Scientist: The binder covers a helical surface on an ATP-binding protein from Pseudonocardia, where leucines and a methionine lie among charged side chains.

The target sequence is: MNDGRTLSHGGTPRLRLRHRADPVELGRIRRHIAGWARRSGVPEDVTMDLQLAVGEAVANGVEHAYGSGGAGTVEVDVAVRDEPPVAVVVRVTDHGTWRTAPAATGYRGRGLLMIERLAQQVRVLPSSGGTEVCFEIRYPG

The starting minibinder, 64 residues long, is: MSELEEVEAAFAEFLREKREGSPPGIMRAFKAFAKAFQALSQSDDPEDRELADRRADEVLELLN

Computed backbone of the complex, before any changes:
């Protein structure tokens, strides 16, 4: 019986977070991500890069999803891909209200440029209620 | 050291590495700057946030 070695919820390590799209939540999200990454065996230098890249992606999603009424959510999905190339795979999705934020400034462009220096396969995709930022941080397993 | 002082110190070190360092040293300095930038960007003081943005723009331009 191999129950201890084969029993896993969903197989590879995964974390899903859902938070209000609010700048005060950024610290909590980063701390959760870092704790999860360390428990999942992600090397410390990758964990630090992950925190930075997720931080930028969440900040961008907060600005994009934020309406004049201040409503919206952000979801962060992270998972380890344990087959080559080994990576932490990230998806940050904003679920703003249907109200469009007035006059967002150019801060989103800066954040995406920073993510591109930290991560690979960076994509920004529209979704029906917001925007999805996807990327991965590869490391030698 | 205050968050503002940390950003300025990380920026100065990035400039030093960009001028004199190796590519791995420059990237380490960039990452240290990015961490300080994120902290200062959360400040309640709009002057802090403006400084962070200005330094980030300068760093990104130099990496270009």
């Amino acid at each position: 019986m191999n129950d201890g070695r084969t029993l896993s919820h969903g197989g590879t390590p995964r974390l899903r977070l859902r938070h209000r799209a609010d700048p005060v939540e950024l610290g909590r999200i980063r701390r959760h991500i870092a704790g999860w990454a360390r428990r999942s065996g992600v090397p410390e230098d990758v964990t630090m890069d992950l925190q930075l890249a997720v931080g930028e992606a969440v900040a961008n999603g907060v600005e994009h999803a934020y309406g004049s009424g201040g409503a919206g959510t952000v979801e962060v999905d992270v998972a380890v891909r344990d087959e080559p190339p080994v990576a932490v795979v990230v998806r940050v999705t904003d679920h703003g209200t249907w109200r469009t934020a007035p006059a967002a400034t150019g801060y989103r462009g800066r954040g995406l440029l920073m993510i591109e220096r930290l991560a690979q396969q960076v994509r920004v995709l529209p979704s029906s209620g917001g925007t999805e930022v996807c990327f991965e941080i590869r490391y030698p397993g | 050291m205050s968050e503002l002082e940390e950003v300025e110190a990380a920026f100065a070190e990035f400039l030093r590495e960009k001028r004199e360092g190796s590519p791995p040293g420059i990237m380490r300095a960039f990452k240290a700057f990015a961490k300080a930038f994120q902290a200062l960007s959360q400040s309640d003081d709009p002057e802090d946030r403006e400084l962070a943005d200005r330094r980030a723009d300068e760093v990104l331009e130099l990496l270009n």

How do they meet?

Colleague: All the structures and binding effects here are computed, not measured. On the binder's second helix, F30, F33 and F37 gather around target M114, K31 pairs with target D49, and A34 and Q38 rest on target L52. On its third helix, D53, A56, D57 and L60 surround target R110, while L63 meets target R117. This design is our first baseline.

Scientist: Does F30Y/F37Y improve predicted binding, or is it a liability?

Colleague: It improves it, and this variant becomes the baseline. Both binder rings keep their contacts and gain a hydroxyl. Y30 still lies against target M114, R117 and L118, and adds a hydrogen bond to the M114 backbone. Y37 stays on target R110 and M114 and also reaches E56. Either addition could account for the gain.

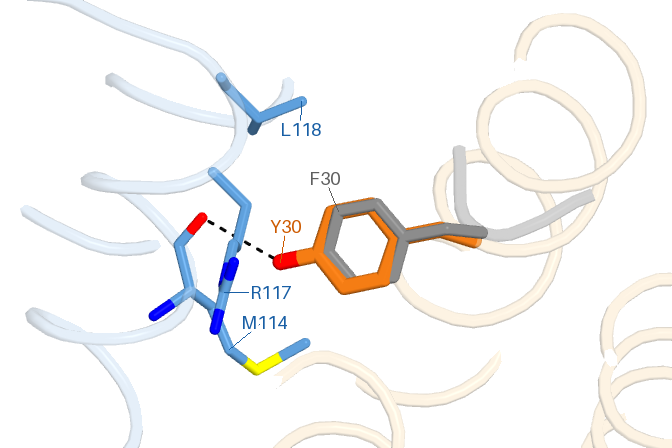
F30Y beside target M114, R117 and L118, with the old side chain gray, the new one orange and target residues blue. In every panel, a dashed line is a polar contact in that particular model; only those that persist from model to model count as bonds in the text.

Scientist: Is the A56S/D57M variant expected to bind the target worse?

Colleague: Yes, far worse. Binder S56 gains a hydrogen bond to target R110, but M57 merely rests against that arginine, where the aspartate formed a salt bridge. Losing the charge pair is a plausible cause, though the serine may contribute.

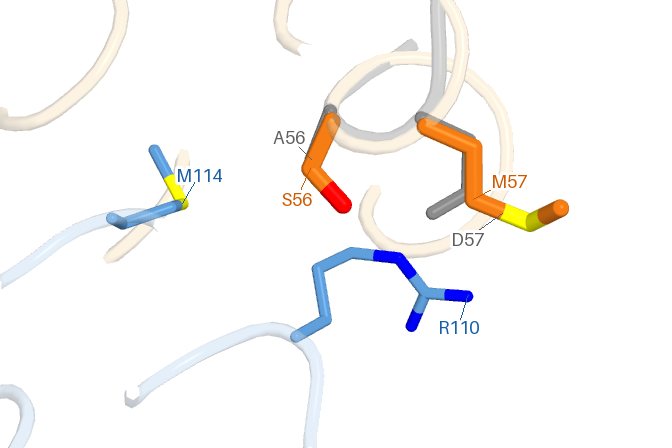
A56S/D57M with target R110 and M114.

Scientist: Does F33V/L60A make this a weaker binder in the predictions?

Colleague: Yes, much weaker, and the variant cannot be placed reliably on the target. Binder F33 started out against target M114, and binder L60 covered target R110, L113 and M114. Shrinking both probably removes too much hydrophobic packing.

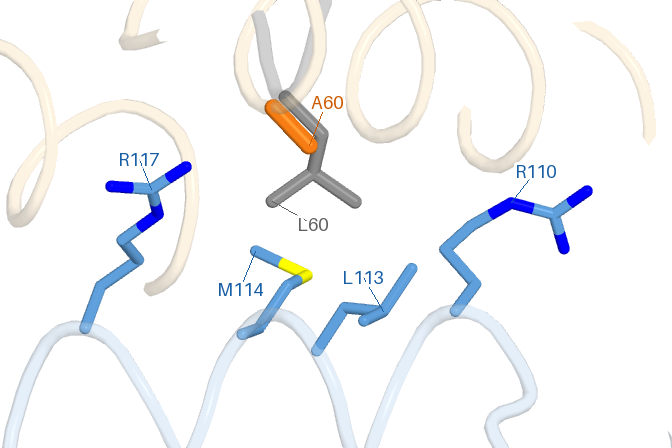
L60A overlaid on the baseline pose, with target R110, L113, M114 and R117.

Scientist: Tell me plainly whether Y30L helps or harms modelled binding.

Colleague: It harms it badly. Binder L30 still touches target M114 and R117, but loses L118 and the backbone hydrogen bond. Binder Y37 also leaves target E56. Being hydrophobic seems insufficient at this position, perhaps because leucine lacks the reach and broad face of a ring.

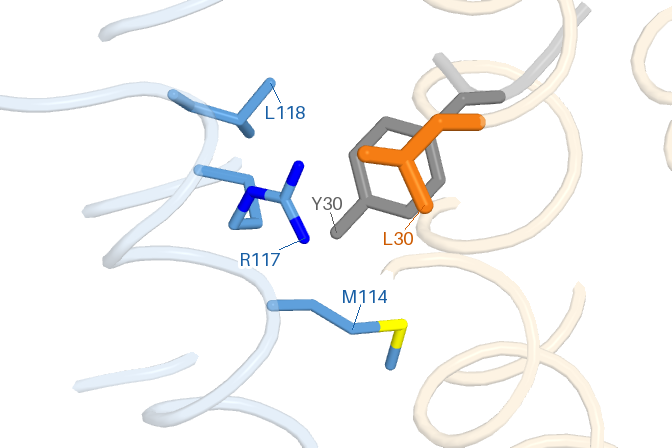
Y30L with target M114, R117 and L118.

Scientist: Is S41R/N64Q a predicted improvement or a liability?

Colleague: An improvement, and both mutations join the baseline. Binder S41, on the second helix, had no stable partner, whereas the long, positive arginine forms salt bridges with target E56 and E63. At the binder's tail, N64 only grazed target R117, and Q64 makes no lasting contact. The arginine is the likelier cause, though it isn't tested alone.

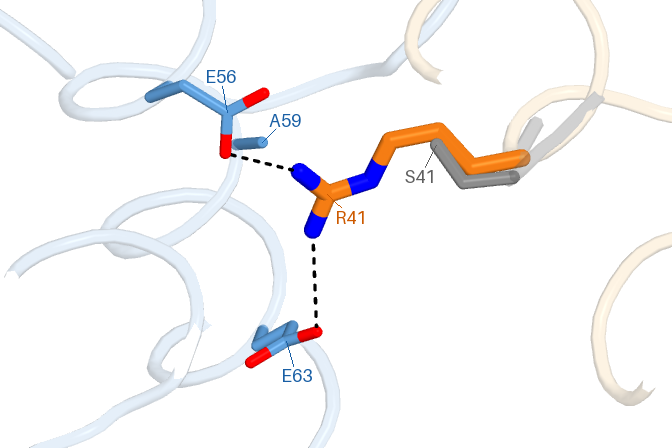
S41R with target E56, A59 and E63.

Scientist: Should we expect D53E/L63D to bind worse?

Colleague: Yes, far worse. Binder E53 keeps the salt bridge to target R110, and D63 adds one to target R117, where leucine simply packed. However, binder Y30 loses target L118 and its hydrogen bond to M114. The new charge pair may come at the price of a poorer fit nearby.

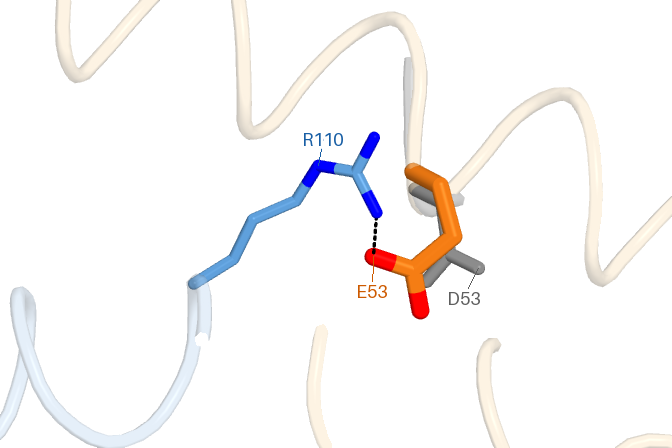
D53E with target R110.

Scientist: Does Y30V/Q38T weaken computed binding?

Colleague: Yes, greatly. Binder V30 hardly reaches target M114, leaving the ring's patch uncovered. Binder Q38 hydrogen-bonded to target R30, E56 and the L52 backbone, and the shorter threonine keeps only E56. Binder R41 also loses its bridge to target E56. Both replacements look too short for their sites.

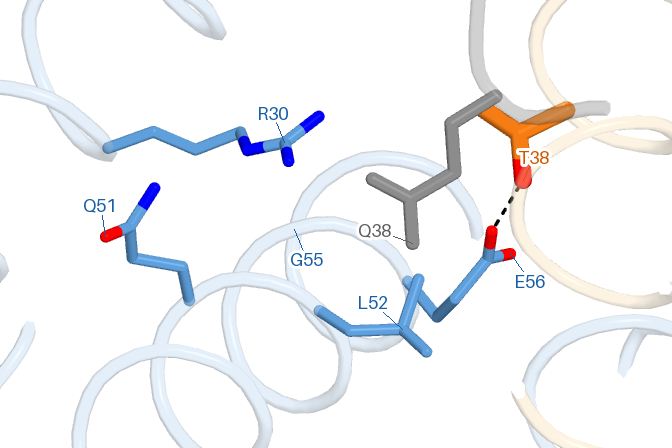
Q38T with target R30, Q51, L52, G55 and E56.

Scientist: Plainly, does D53N help or harm predicted binding?

Colleague: Neither, really, so the baseline keeps D53. Asparagine gives up the salt bridge to target R110 but still packs there and makes hydrogen bonds instead. A neutral polar group of similar size apparently serves, at least while binder D57 supplies a negative charge nearby.

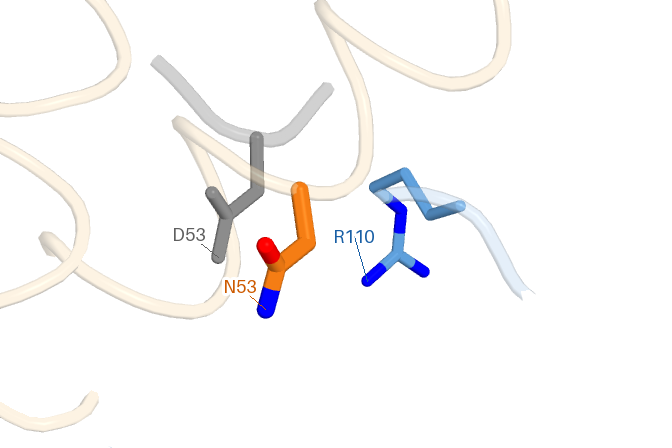
D53N with target R110.

Scientist: Does M27D/A34W improve modelled binding, or is it a liability?

Colleague: It's a liability. Binder A34 touched only target L52, while tryptophan also reaches target A53, E56, M114, I115 and L118. Yet binder Y30, Y37 and Q38 each lose a contact, suggesting that the bulky ring displaces its neighbours. M27D removes a faint contact with target R117 and may share the blame.

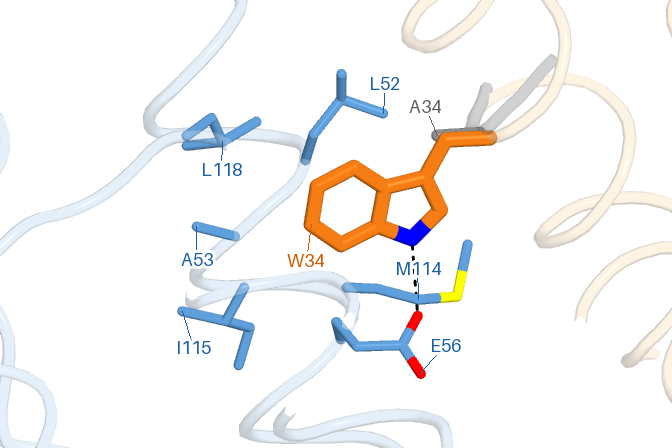
A34W with target L52, A53, E56, M114, I115 and L118.

Scientist: Is K35E/Y37L predicted to bind worse?

Colleague: No, about equally, and the baseline stands. Binder K35 only brushed target L52, whereas E35 forms a salt bridge with target R30. Binder L37 keeps target M114 but loses E56 and R110, and binder R41 loses target E63. Gains and losses may cancel, or both mutations may matter little.

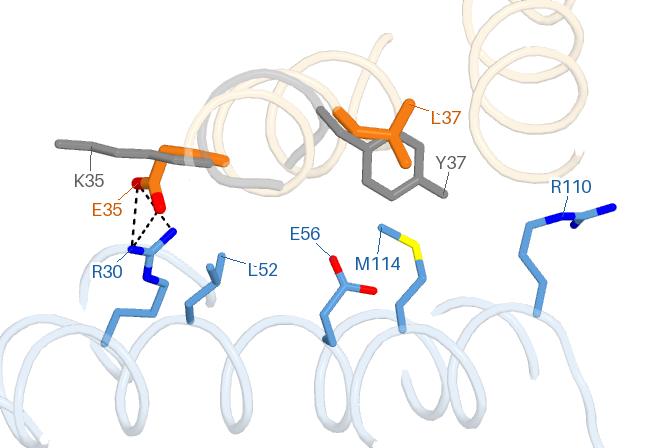
K35E/Y37L with target R30, L52, E56, R110 and M114.

Scientist: Does Q42E make for a weaker binder in the predictions?

Colleague: No, a stronger one, and it becomes the baseline. On the binder's second helix, glutamate keeps glutamine's packing against target L26 and adds a salt bridge to target R30. Adding a complementary charge with little change in shape probably explains the gain. It comes even though binder Q38 lets go of target R30 and G55, and binder Y37 of target E56.

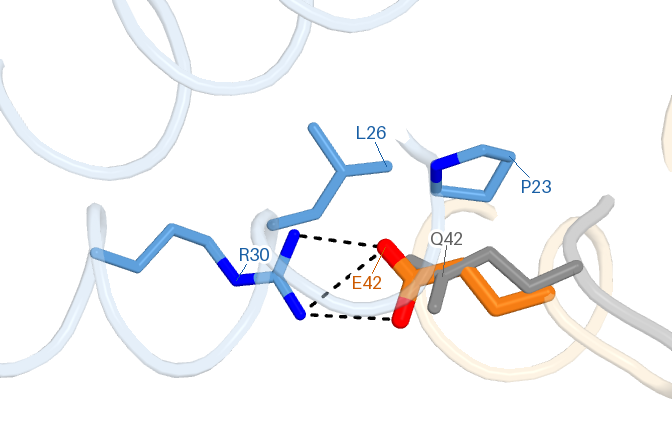
Q42E with target P23, L26 and R30.

Scientist: Tell me whether Y30F/K35F helps or harms computed binding.

Colleague: It harms it. Binder F30 keeps the ring's packing but cannot hydrogen-bond to the backbone of target M114. Binder F35 settles against target M48 and L52, where lysine made little contact. The missing hydrogen bond is the visible loss, but this pair cannot establish it as the cause.

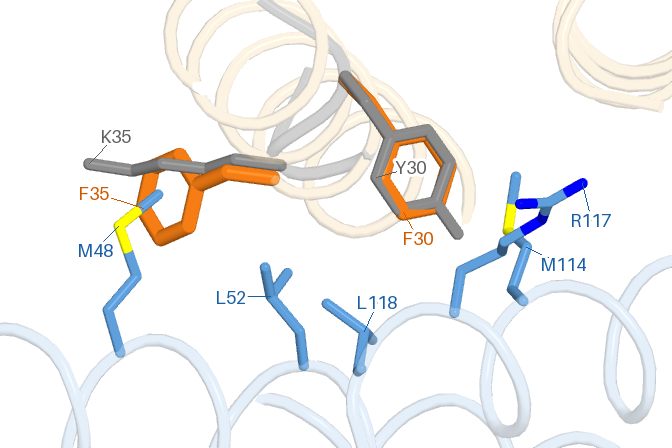
Y30F/K35F with target M48, L52, M114, R117 and L118.

Scientist: Is Y30F alone an improvement or a liability?

Colleague: Neither; it's predicted to be neutral, and the binder keeps Y30. Phenylalanine again covers target M114, R117 and L118 without the hydrogen bond. The hydroxyl therefore looks dispensable in this baseline, and the contrast with leucine suggests that the aromatic ring is what counts.

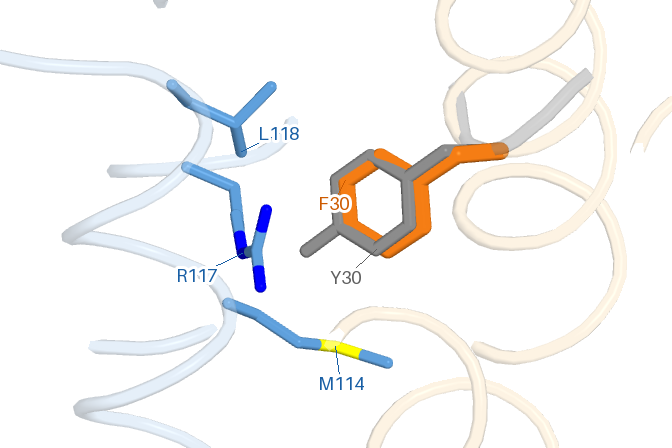
Y30F with target M114, R117 and L118.

Scientist: Is A34G/A56S expected to bind worse?

Colleague: Yes, far worse. Binder G34 only skims target L52 and M114, where alanine sat against L52, and glycine tends to destabilize helices. Binder S56 trades packing on target R110 for a hydrogen bond. Both variants containing A56S fare badly, but each carries another plausible culprit.

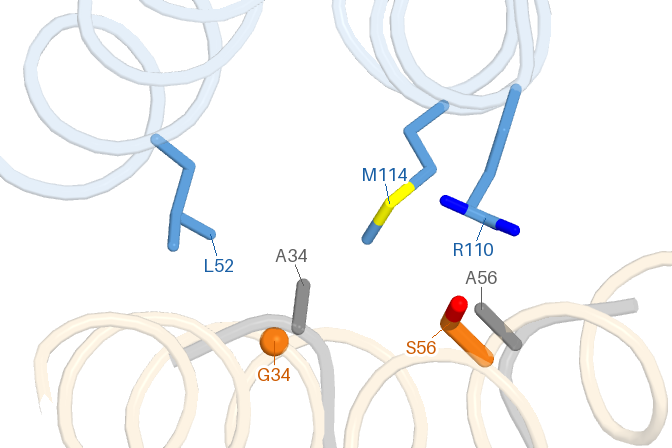
A34G/A56S with target L52, R110 and M114.

Scientist: Does Q38D/E42V weaken modelled binding?

Colleague: Yes, by a wide margin. Binder V42 touches target P23 and V62 but gives up L26 and the salt bridge to target R30. Binder D38 picks up that arginine, yet loses target L52 and puts a negative charge beside target E56. The repulsion and the lost contacts probably outweigh the new ones.

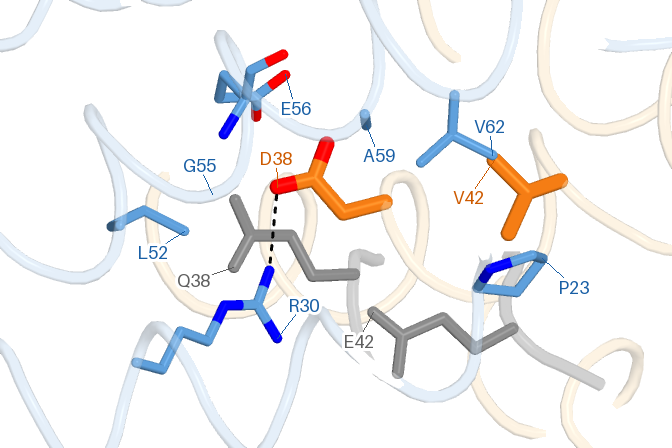
Q38D/E42V with target P23, R30, L52, E56 and V62.

Scientist: Tell me plainly whether R41S/L60Q helps or harms.

Colleague: It harms predicted binding severely. Binder S41 loses arginine's bridge to target E56. Binder Q60 hydrogen-bonds to target R117 and the R110 backbone but gives up leucine's contact with M114, and binder Y30 loses part of its hold. Polar bonds may be a poor substitute for packing here, though the two mutations' effects can't be separated.

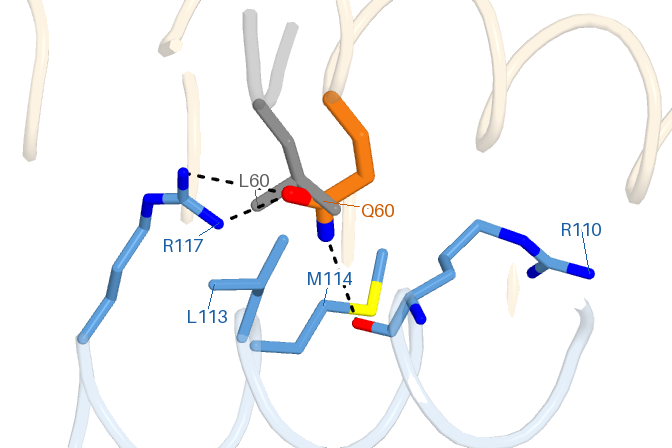
L60Q with target R110, L113, M114 and R117.

Scientist: Does K35F alone improve computed binding, or is it a liability?

Colleague: Neither; it's neutral and isn't kept. Binder F35 again lies against target M48 and L52, far more contact than lysine made, to no evident benefit. So Y30F and K35F are each tolerated alone but unfavorable together, which the contacts don't explain.

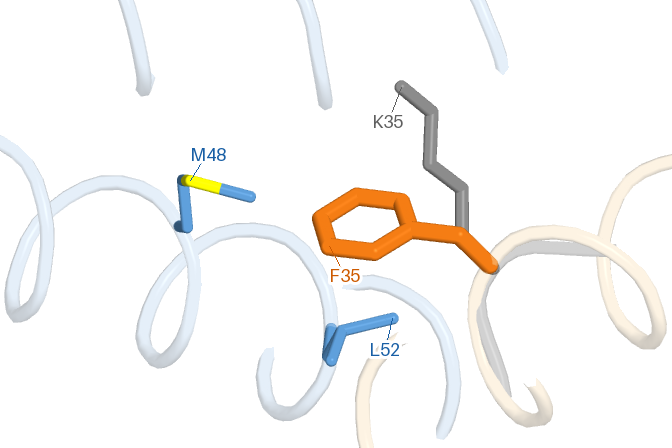
K35F with target M48 and L52.

Scientist: Is K31E/D53E predicted to bind worse?

Colleague: Yes, far worse, with no dependable bound arrangement. In the baseline, binder K31 packs against target L118 and pairs with target D49, so glutamate there would probably be repelled. D53E lengthens the side chain facing target R110. It appears in two poor variants but never alone, so its share is uncertain.

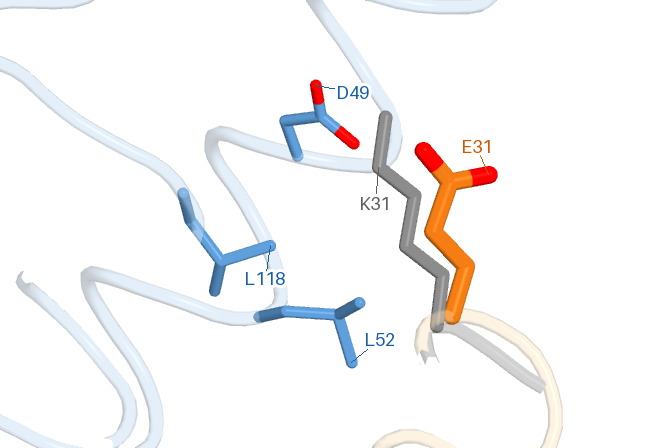
K31E overlaid on the baseline pose, with target D49, L52 and L118.

Scientist: Which design comes out best overall?

Colleague: The one carrying F30Y/F37Y/S41R/Q42E/N64Q. It is predicted to bind far better than the starting design, and its interface is modelled with confidence.

Its sequence is: MSELEEVEAAFAEFLREKREGSPPGIMRAYKAFAKAYQALRESDDPEDRELADRRADEVLELLQ

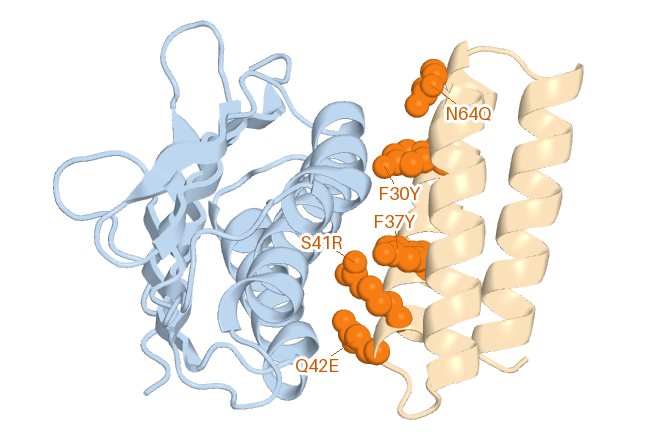
The final complex, with the target pale blue, the binder pale orange and side chains that differ from the start as orange spheres.

Scientist: So what does this target want from a binder?

Colleague: The predictions favor hydrophobic cover around target M114, with complementary charges beside it. The cover comes from an aromatic ring at binder position 30, either tyrosine or phenylalanine, together with L60 and the apparently more tolerant position 37. Among the charges, binder E42 facing target R30 has the most direct support. The favored design also sets binder R41 against target E56, binder K31 against target D49, and binder D53 and D57 against target R110, with asparagine acceptable at 53. It keeps small alanines at binder positions 34 and 56, and a glutamine at 38 long enough to span target L52 and E56.

The predictions argue against a smaller aliphatic residue at binder position 30. Less certainly, since these mutations come in pairs, they disfavor a small or polar residue at 60, tryptophan or glycine at 34, removing the charge at 57, and acids at 31 or 38, next to the target's own acids. Extra contacts are a poor guide by themselves, especially when they cost the binder packing it already has.